Q: Which residue stands out at this site?

A: A phenylalanine on a helix of the target, a response regulator receiver protein from Nostocales. The binder is a 92-residue minibinder. Every structure and change in binding here comes from computer prediction, not measurement.

Q: These are the starting sequences.

Target: MDRIIKRILICDDNADNSFLLQAILEAEEREIEIADSGAAVLTKIETDSDSTDLLILDVMMPEMDGYEIAQRIRQSDKFQSLPILLVTGISEDYSQNYRDVKVDGLIRKPIDIDLVIAQVEAILHPSL

Binder: MDEAERIVERIVDEELERVRREYPELFPDDGDDEEAFRRYFRRILRYGVAFVRRKGRDDSSEEALRDYARRFLRAMARFNGDAPPDWRHLAR

Predicted complex (target, then binder):
Amino acid sequence: MDRIIKRILICDDNADNSFLLQAILEAEEREIEIADSGAAVLTKIETDSDSTDLLILDVMMPEMDGYEIAQRIRQSDKFQSLPILLVTGISEDYSQNYRDVKVDGLIRKPIDIDLVIAQVEAILHPSL
Amino acid sequence: MDEAERIVERIVDEELERVRREYPELFPDDGDDEEAFRRYFRRILRYGVAFVRRKGRDDSSEEALRDYARRFLRAMARFNGDAPPDWRHLAR
């Protein structure tokens, strides 16, 4: 039984960004999976519904942005409580586009490695 | 100190020299900036050892860890607009 291993799905259409986040977050007690589009995220969550403990979404993606993905997840009876962290850019005005979508936090660019790890740990181990 | 740790320290020294050469404007106070860079990058390469080991490569291979370090710095620069991170902020 491997329920102590937490699974993080990272969605970013840029492979270097996904590599960076994976390198920061992968550990013995955490496994990282990469999706390169919103469609890939939604497919993976729906086909393997119990496999994801945290979703990290880059907001700015060309076909389906992270806001839209998060909104679709929150509308799902099955997945509406999935923890979500949004990754936002320096120039992004998240507050103007953040309405009616419940997320568990923001990761601002440029990346603060210690902050990202702390946010992830707080979500995965909330009783700490 | 095991061999992976010796390799990490060597790579840290080399990347510091490269960043000084390529971005001298980021080191206006050499002593403080140098120490912050070493602390930050040493932590990153520690993650790199774990990452290389998880992918089934021998982490004692200096080449594998150098490839990781270069890819990480490139990814970080692209993430932050093609400049190295603010070492002092990130080393805290």

How do they meet?

A: The binder's second and third helices cover that residue, the target's Phe19, along with nearby Leu20 and Ala23, and reach its Pro110 and Ile113. Binder arginines pair with the target's Asp16, Glu26 and Asp114. Each mutant alters the working design, the best binder so far.

Q: Would Arg43→His + Ala75→Lys hurt the binder's grip?

A: Yes, it is predicted to weaken binding greatly. Arg43 forms a salt bridge with the target's Asp114, and Ala75 rests against its Asp16. The mutant has no reliable placement. Histidine may be too short and too weakly charged for the bridge, or lysine too bulky for alanine's space.

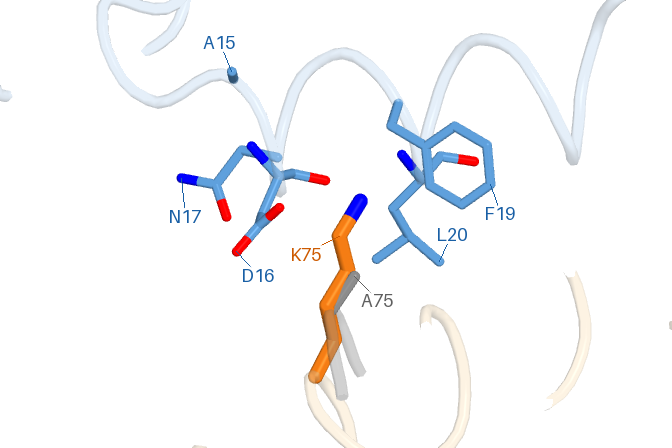
Ala75→Lys near the target's Asp16, Phe19 and Leu20, with the old side chain gray, the new one orange and target residues blue. Here and below, any dashes link polar atoms that lie close in one sampled model; some don't hold up in repeat predictions, and the text doesn't count them.

Q: Does Ala75→Gly compromise binding relative to the working design?

A: No, it's a predicted improvement and becomes the working design. Glycine gives up the contact with the target's Asp16, and the binder repositions. Its Tyr40 gains a hydrogen bond to the target's Ile111 backbone and its Ile44 reaches Leu20, although salt bridges from binder Arg54 and Arg74 are lost. Removing the methyl group may permit a better seating.

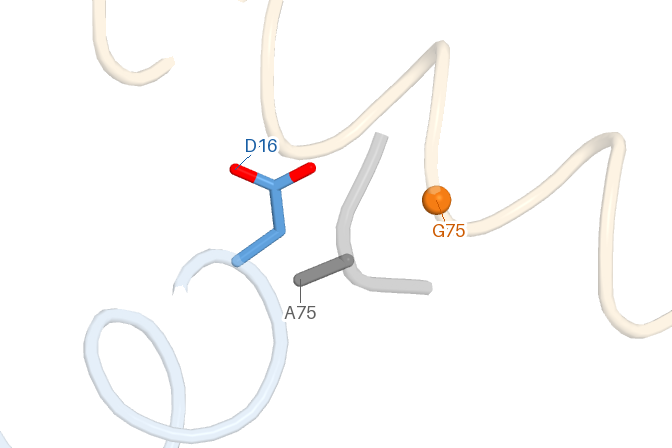
Ala75→Gly beside the target's Asp16.

Q: How does Tyr40→Arg + Arg71→Gln affect affinity?

A: Predicted affinity falls sharply. Tyr40 supplies that backbone hydrogen bond, and Arg71 pairs with the target's Asp16. The mutations remove an aromatic ring and that charge pairing together, and no dependable complex emerges. Either could be responsible.

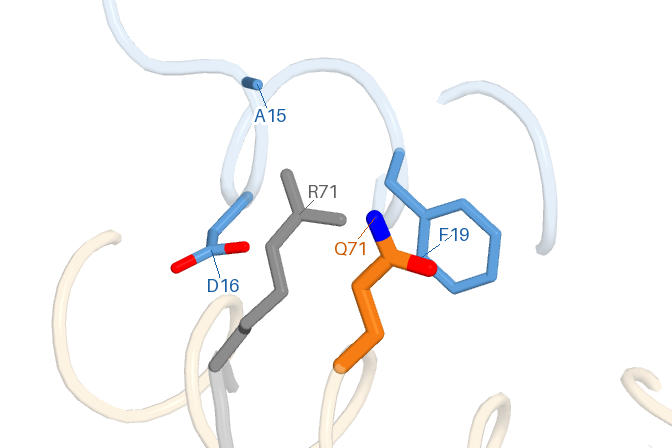
Arg71→Gln with the target's Ala15, Asp16 and Phe19.

Q: Should I expect Tyr40→Ser + Arg54→Tyr + Leu90→Met to boost binding?

A: No, expect a decline. Besides Tyr40's hydrogen bond, this disturbs Arg54, which bonds to the target's Glu26 backbone, and Leu90, which lies against its Pro110 and Asp112. Serine probably cannot reach as tyrosine does, but the mutant's placement is too uncertain to assign blame.

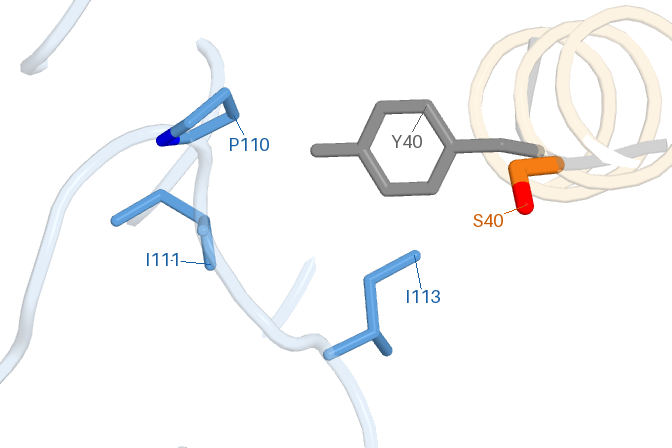
Tyr40→Ser near the target's Pro110, Ile111 and Ile113.

Q: What happens to binding with Pro85→Ala?

A: It likely goes down. The binder's loop residue Pro85 nestles against the target's Pro110, and alanine loses that contact. Binder Ile44 and Tyr47 also leave the target's Leu20 and Ala23, despite gains elsewhere. The proline ring plausibly offers both a nonpolar surface and a stiffer loop.

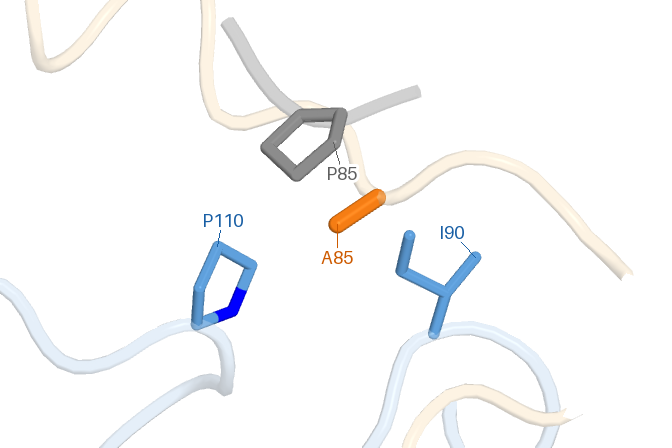
Pro85→Ala with the target's Ile90 and Pro110.

Q: Would Arg43→Pro + Arg78→Tyr + Ala83→Ile loosen the grip?

A: Yes, modelled binding weakens, and the binder sits differently. Proline loses Arg43's contacts with the target's Ile113 and Asp114, and may distort the helix. Position 78 only grazes the target before and after, while 83 makes no lasting contact. Proline is the likeliest cause, though it is not isolated.

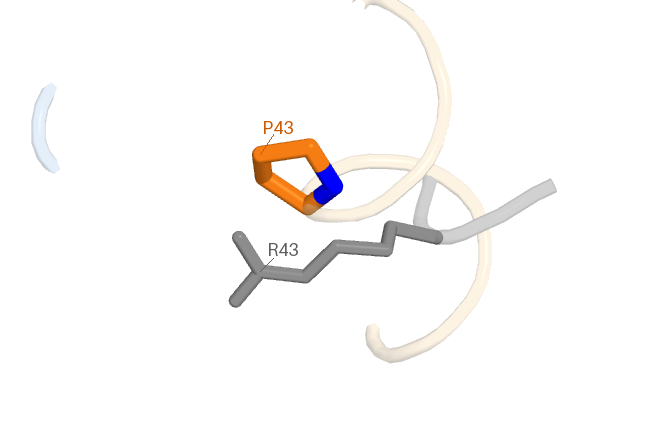
Arg43→Pro, with no target residue near enough to be drawn.

Q: Does Arg18→Val + Gly75→Ala + Phe79→Met compromise binding?

A: No, the prediction improves, and this becomes the working design, with alanine back at 75. Phe79 touches only the target's Lys109, whereas Met79 also reaches its Ile90 and Pro110. Positions 18 and 75 make no consistent contact either way. Flexible methionine may fit this spot better than a rigid ring, though the credit belongs to the set.

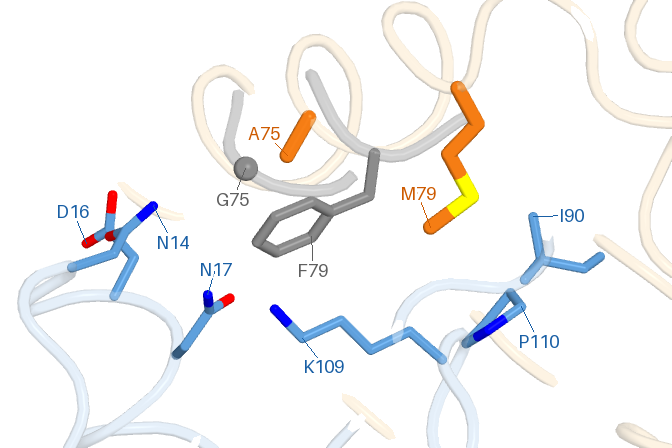
Phe79→Met and Gly75→Ala near the target's Asp16, Ile90, Lys109 and Pro110.

Q: What is the effect of Gly48→Trp + Phe51→Asn + Tyr68→Ile on affinity?

A: Computed affinity decreases. Trp48 fills space against the target's Phe19 and Ala23, and Ile68 keeps Tyr68's contact with Phe19. Asn51 hydrogen-bonds to the Ala23 backbone but gives up Phe51's cover of Phe19 and Gln22. Binder Tyr47 also leaves the target's Ala23 and Ile24. The new contacts apparently do not replace the original aromatic fit.

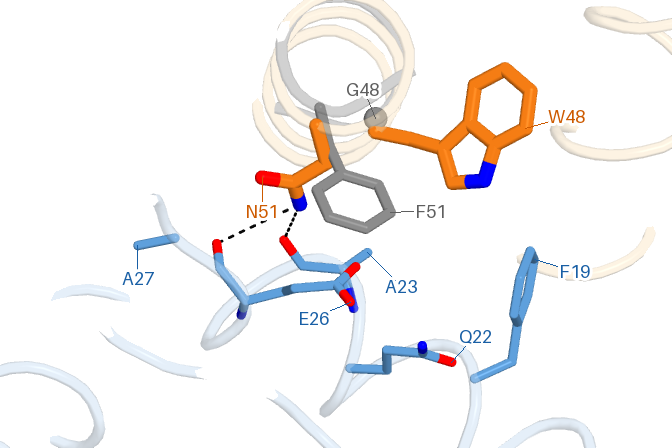
Phe51→Asn and Gly48→Trp by the target's Phe19, Gln22, Ala23 and Glu26.

Q: Should I expect a boost from Glu34→Ala + Asp82→Glu?

A: Yes, a large boost is predicted, and both carry forward into the working design. Neither position holds a contact with the target before or after. Binder Leu65 newly meets the target's Phe19, but the contacts hardly explain so large a gain. Both substitutions generally favor helices, so a steadier binder is one possibility.

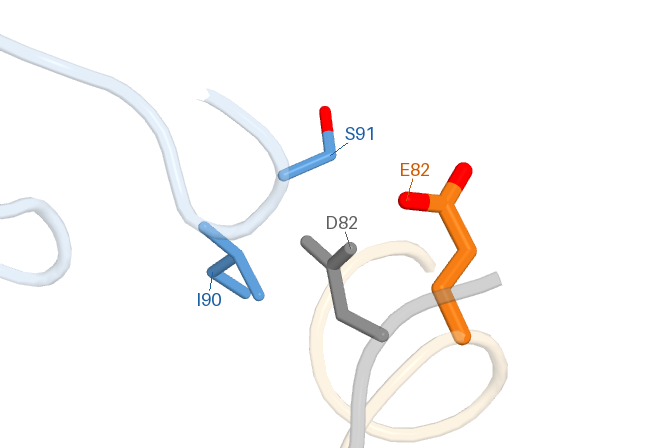
Asp82→Glu near the target's Ile90 and Ser91.

Q: What happens to binding with Phe51→Tyr?

A: It likely drops steeply. Tyrosine touches the same target residues, Phe19, Gln22, Ala23 and Glu26. Yet binder Val52 and Leu65 lose Phe19, and Ile44 loses the target's Leu20, while new contacts form elsewhere. The added hydroxyl may be enough to unsettle a snug nonpolar cluster.

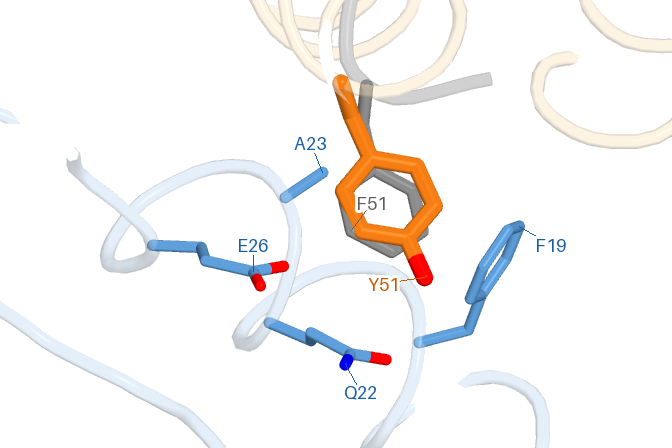
Phe51→Tyr against the target's Phe19, Gln22, Ala23 and Glu26.

Q: Would Arg54→Leu hurt the grip?

A: Yes, predicted binding is much weaker, with no trustworthy docking. Arg54 only brushes the target's Ala23 and Glu26 in the working design, so direct contacts explain little. A positive, water-friendly side chain may suit this acidic edge better than a greasy one.

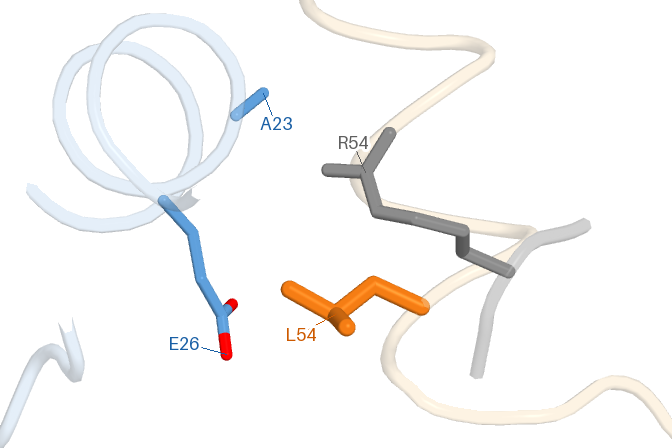
Arg54→Leu near the target's Ala23 and Glu26.

Q: Does Arg43→Lys + Phe72→Met compromise binding?

A: No, it roughly matches the working design in the prediction and is not carried forward. Lysine keeps both the contact with the target's Ile113 and the salt bridge to Asp114, suggesting that a long, positive side chain is sufficient. Met72, like Phe72, only skims the target's Leu20. A few contacts elsewhere disappear without evident cost.

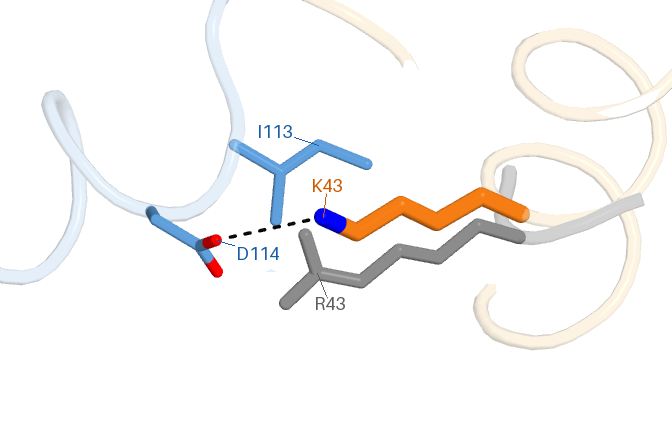
Arg43→Lys with the target's Ile113 and Asp114.

Q: How does Tyr47→Arg + Met79→Tyr affect affinity?

A: Modelled affinity decreases greatly. Tyr47 spans the target's Ala23, Ile24 and Ile113, whereas arginine offers only a hydrogen bond to the Ile24 backbone. Tyr79 bonds to the target's Asp12 and meets Leu20, but abandons Ile90 and Pro110. The binder moves, and its Val52 and Leu65 leave Phe19. New hydrogen bonds seem a poor trade for that nonpolar contact.

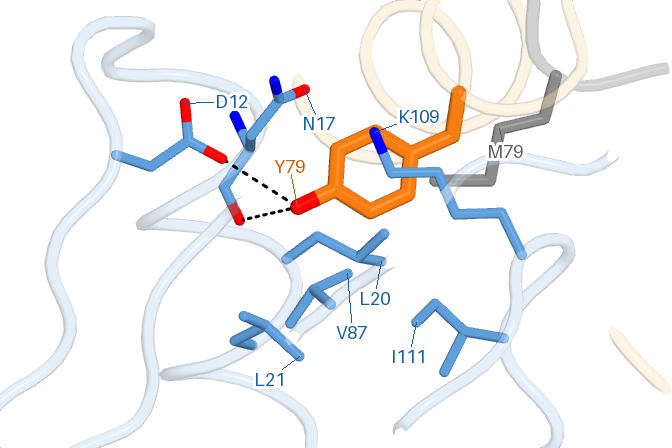
Met79→Tyr among the target's Asp12, Asn17, Leu20, Lys109 and Ile111.

Q: Should I expect Tyr47→His + Tyr68→Gln + Arg71→Glu to boost binding?

A: No, expect a steep decline. Of Tyr47's target partners, histidine keeps only Ile113. Gln68 scarcely reaches the target's Phe19, which Tyr68 covers. Glu71 replaces the salt bridge to the target's Asp16 with a negative charge beside it. Lost packing and repulsion could both contribute.

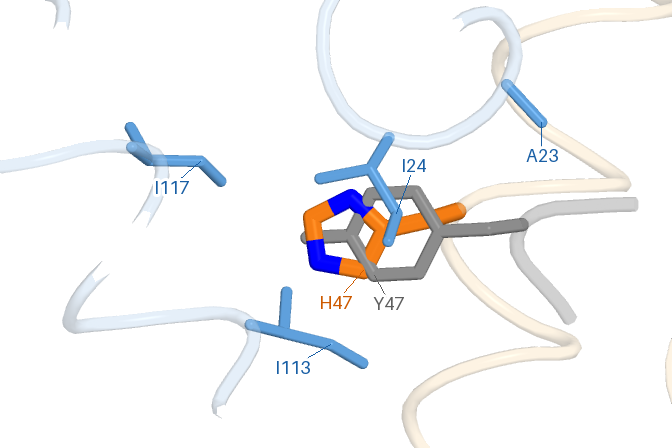
Tyr47→His near the target's Ala23, Ile24, Ile113 and Ile117.

Q: What happens to binding with Val12→Ala + Leu90→Ala?

A: It likely goes far down. Leu90 lies against the target's Pro110 and Asp112, while alanine just grazes Pro110. Binder Met76 also loses Pro110, and binder His89 loses its hydrogen bond to Asp112. Position 12 stays off the interface, but shrinking it could loosen the binder's own fold.

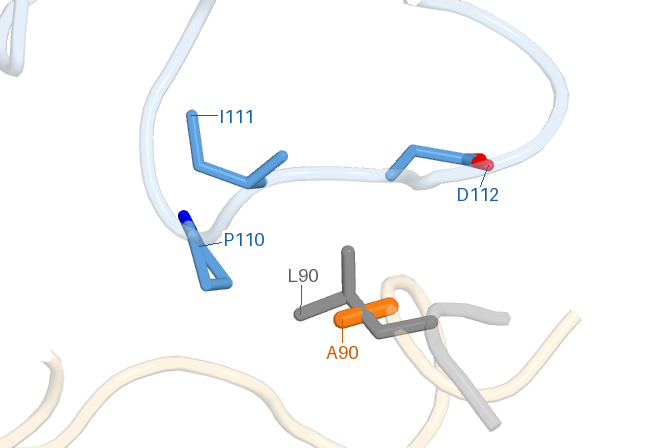
Leu90→Ala beside the target's Pro110, Ile111 and Asp112.

Q: Would Val52→Arg hurt the grip?

A: Yes, a large loss of binding is predicted. Val52 sits against the target's Phe19. Arginine loses that contact, and so do binder Leu65 and Tyr68. A long, charged side chain probably disrupts the nonpolar pocket around the ring.

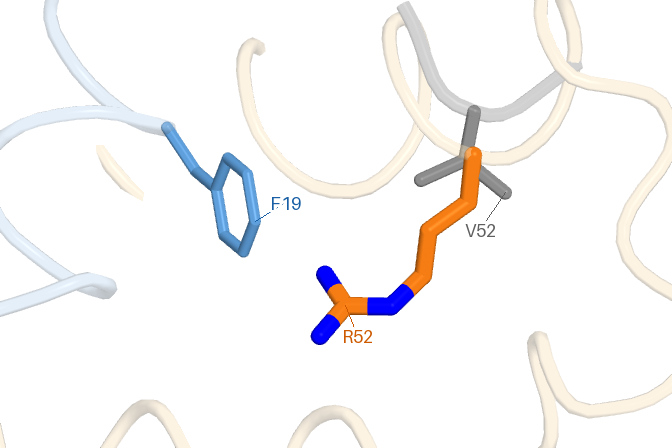
Val52→Arg next to the target's Phe19.

Q: Which design comes out best overall?

A: The one carrying Arg18→Val + Glu34→Ala + Phe79→Met + Asp82→Glu. It is predicted to bind far better than the start, with a confidently modelled interface.

Final sequence: MDEAERIVERIVDEELEVVRREYPELFPDDGDDAEAFRRYFRRILRYGVAFVRRKGRDDSSEEALRDYARRFLRAMARMNGEAPPDWRHLAR

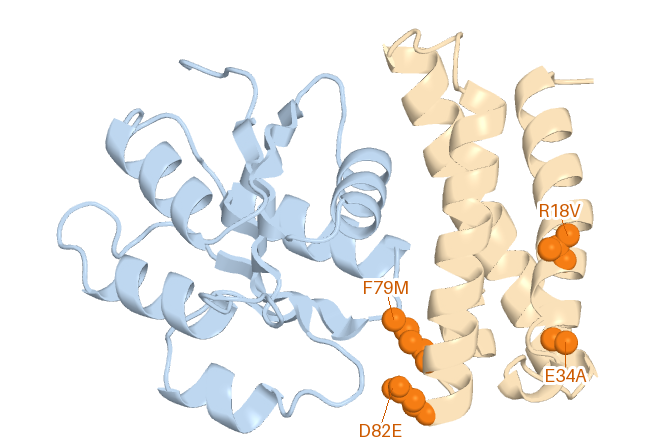
The whole final complex, with the target pale blue, the binder pale orange and side chains that differ from the start as orange spheres.

Q: What does this target want from a binder?

A: The predictions favor nonpolar cover for two patches. The target's Phe19 is enclosed by binder Phe51, Val52, Leu65 and Tyr68, with phenylalanine preferred to tyrosine at 51 and valine to arginine at 52. Its Pro110 is surrounded by binder Tyr40, Met76, Met79, Pro85, Trp87 and Leu90, with Tyr40 also bonding to the target's Ile111 backbone. Between the patches, binder Ile44 and Tyr47 cover the target's Leu20, Ala23, Ile24 and Ile113.

Around the rim, they favor positive charge: arginine or lysine at binder position 43 for the target's Asp114, Arg71 for Asp16, Lys55 for Glu26 and Arg92 for Asp112, with arginine retained at 54. A small residue suits binder position 75, and helix-friendly residues outside the interface may help.

They disfavor added polarity around the target's Phe19 and smaller side chains against its Pro110. On the less certain evidence of combined mutations, they also disfavor negative charge facing its Asp16, proline within the binder's second helix, and trading broad nonpolar contact for hydrogen bonds.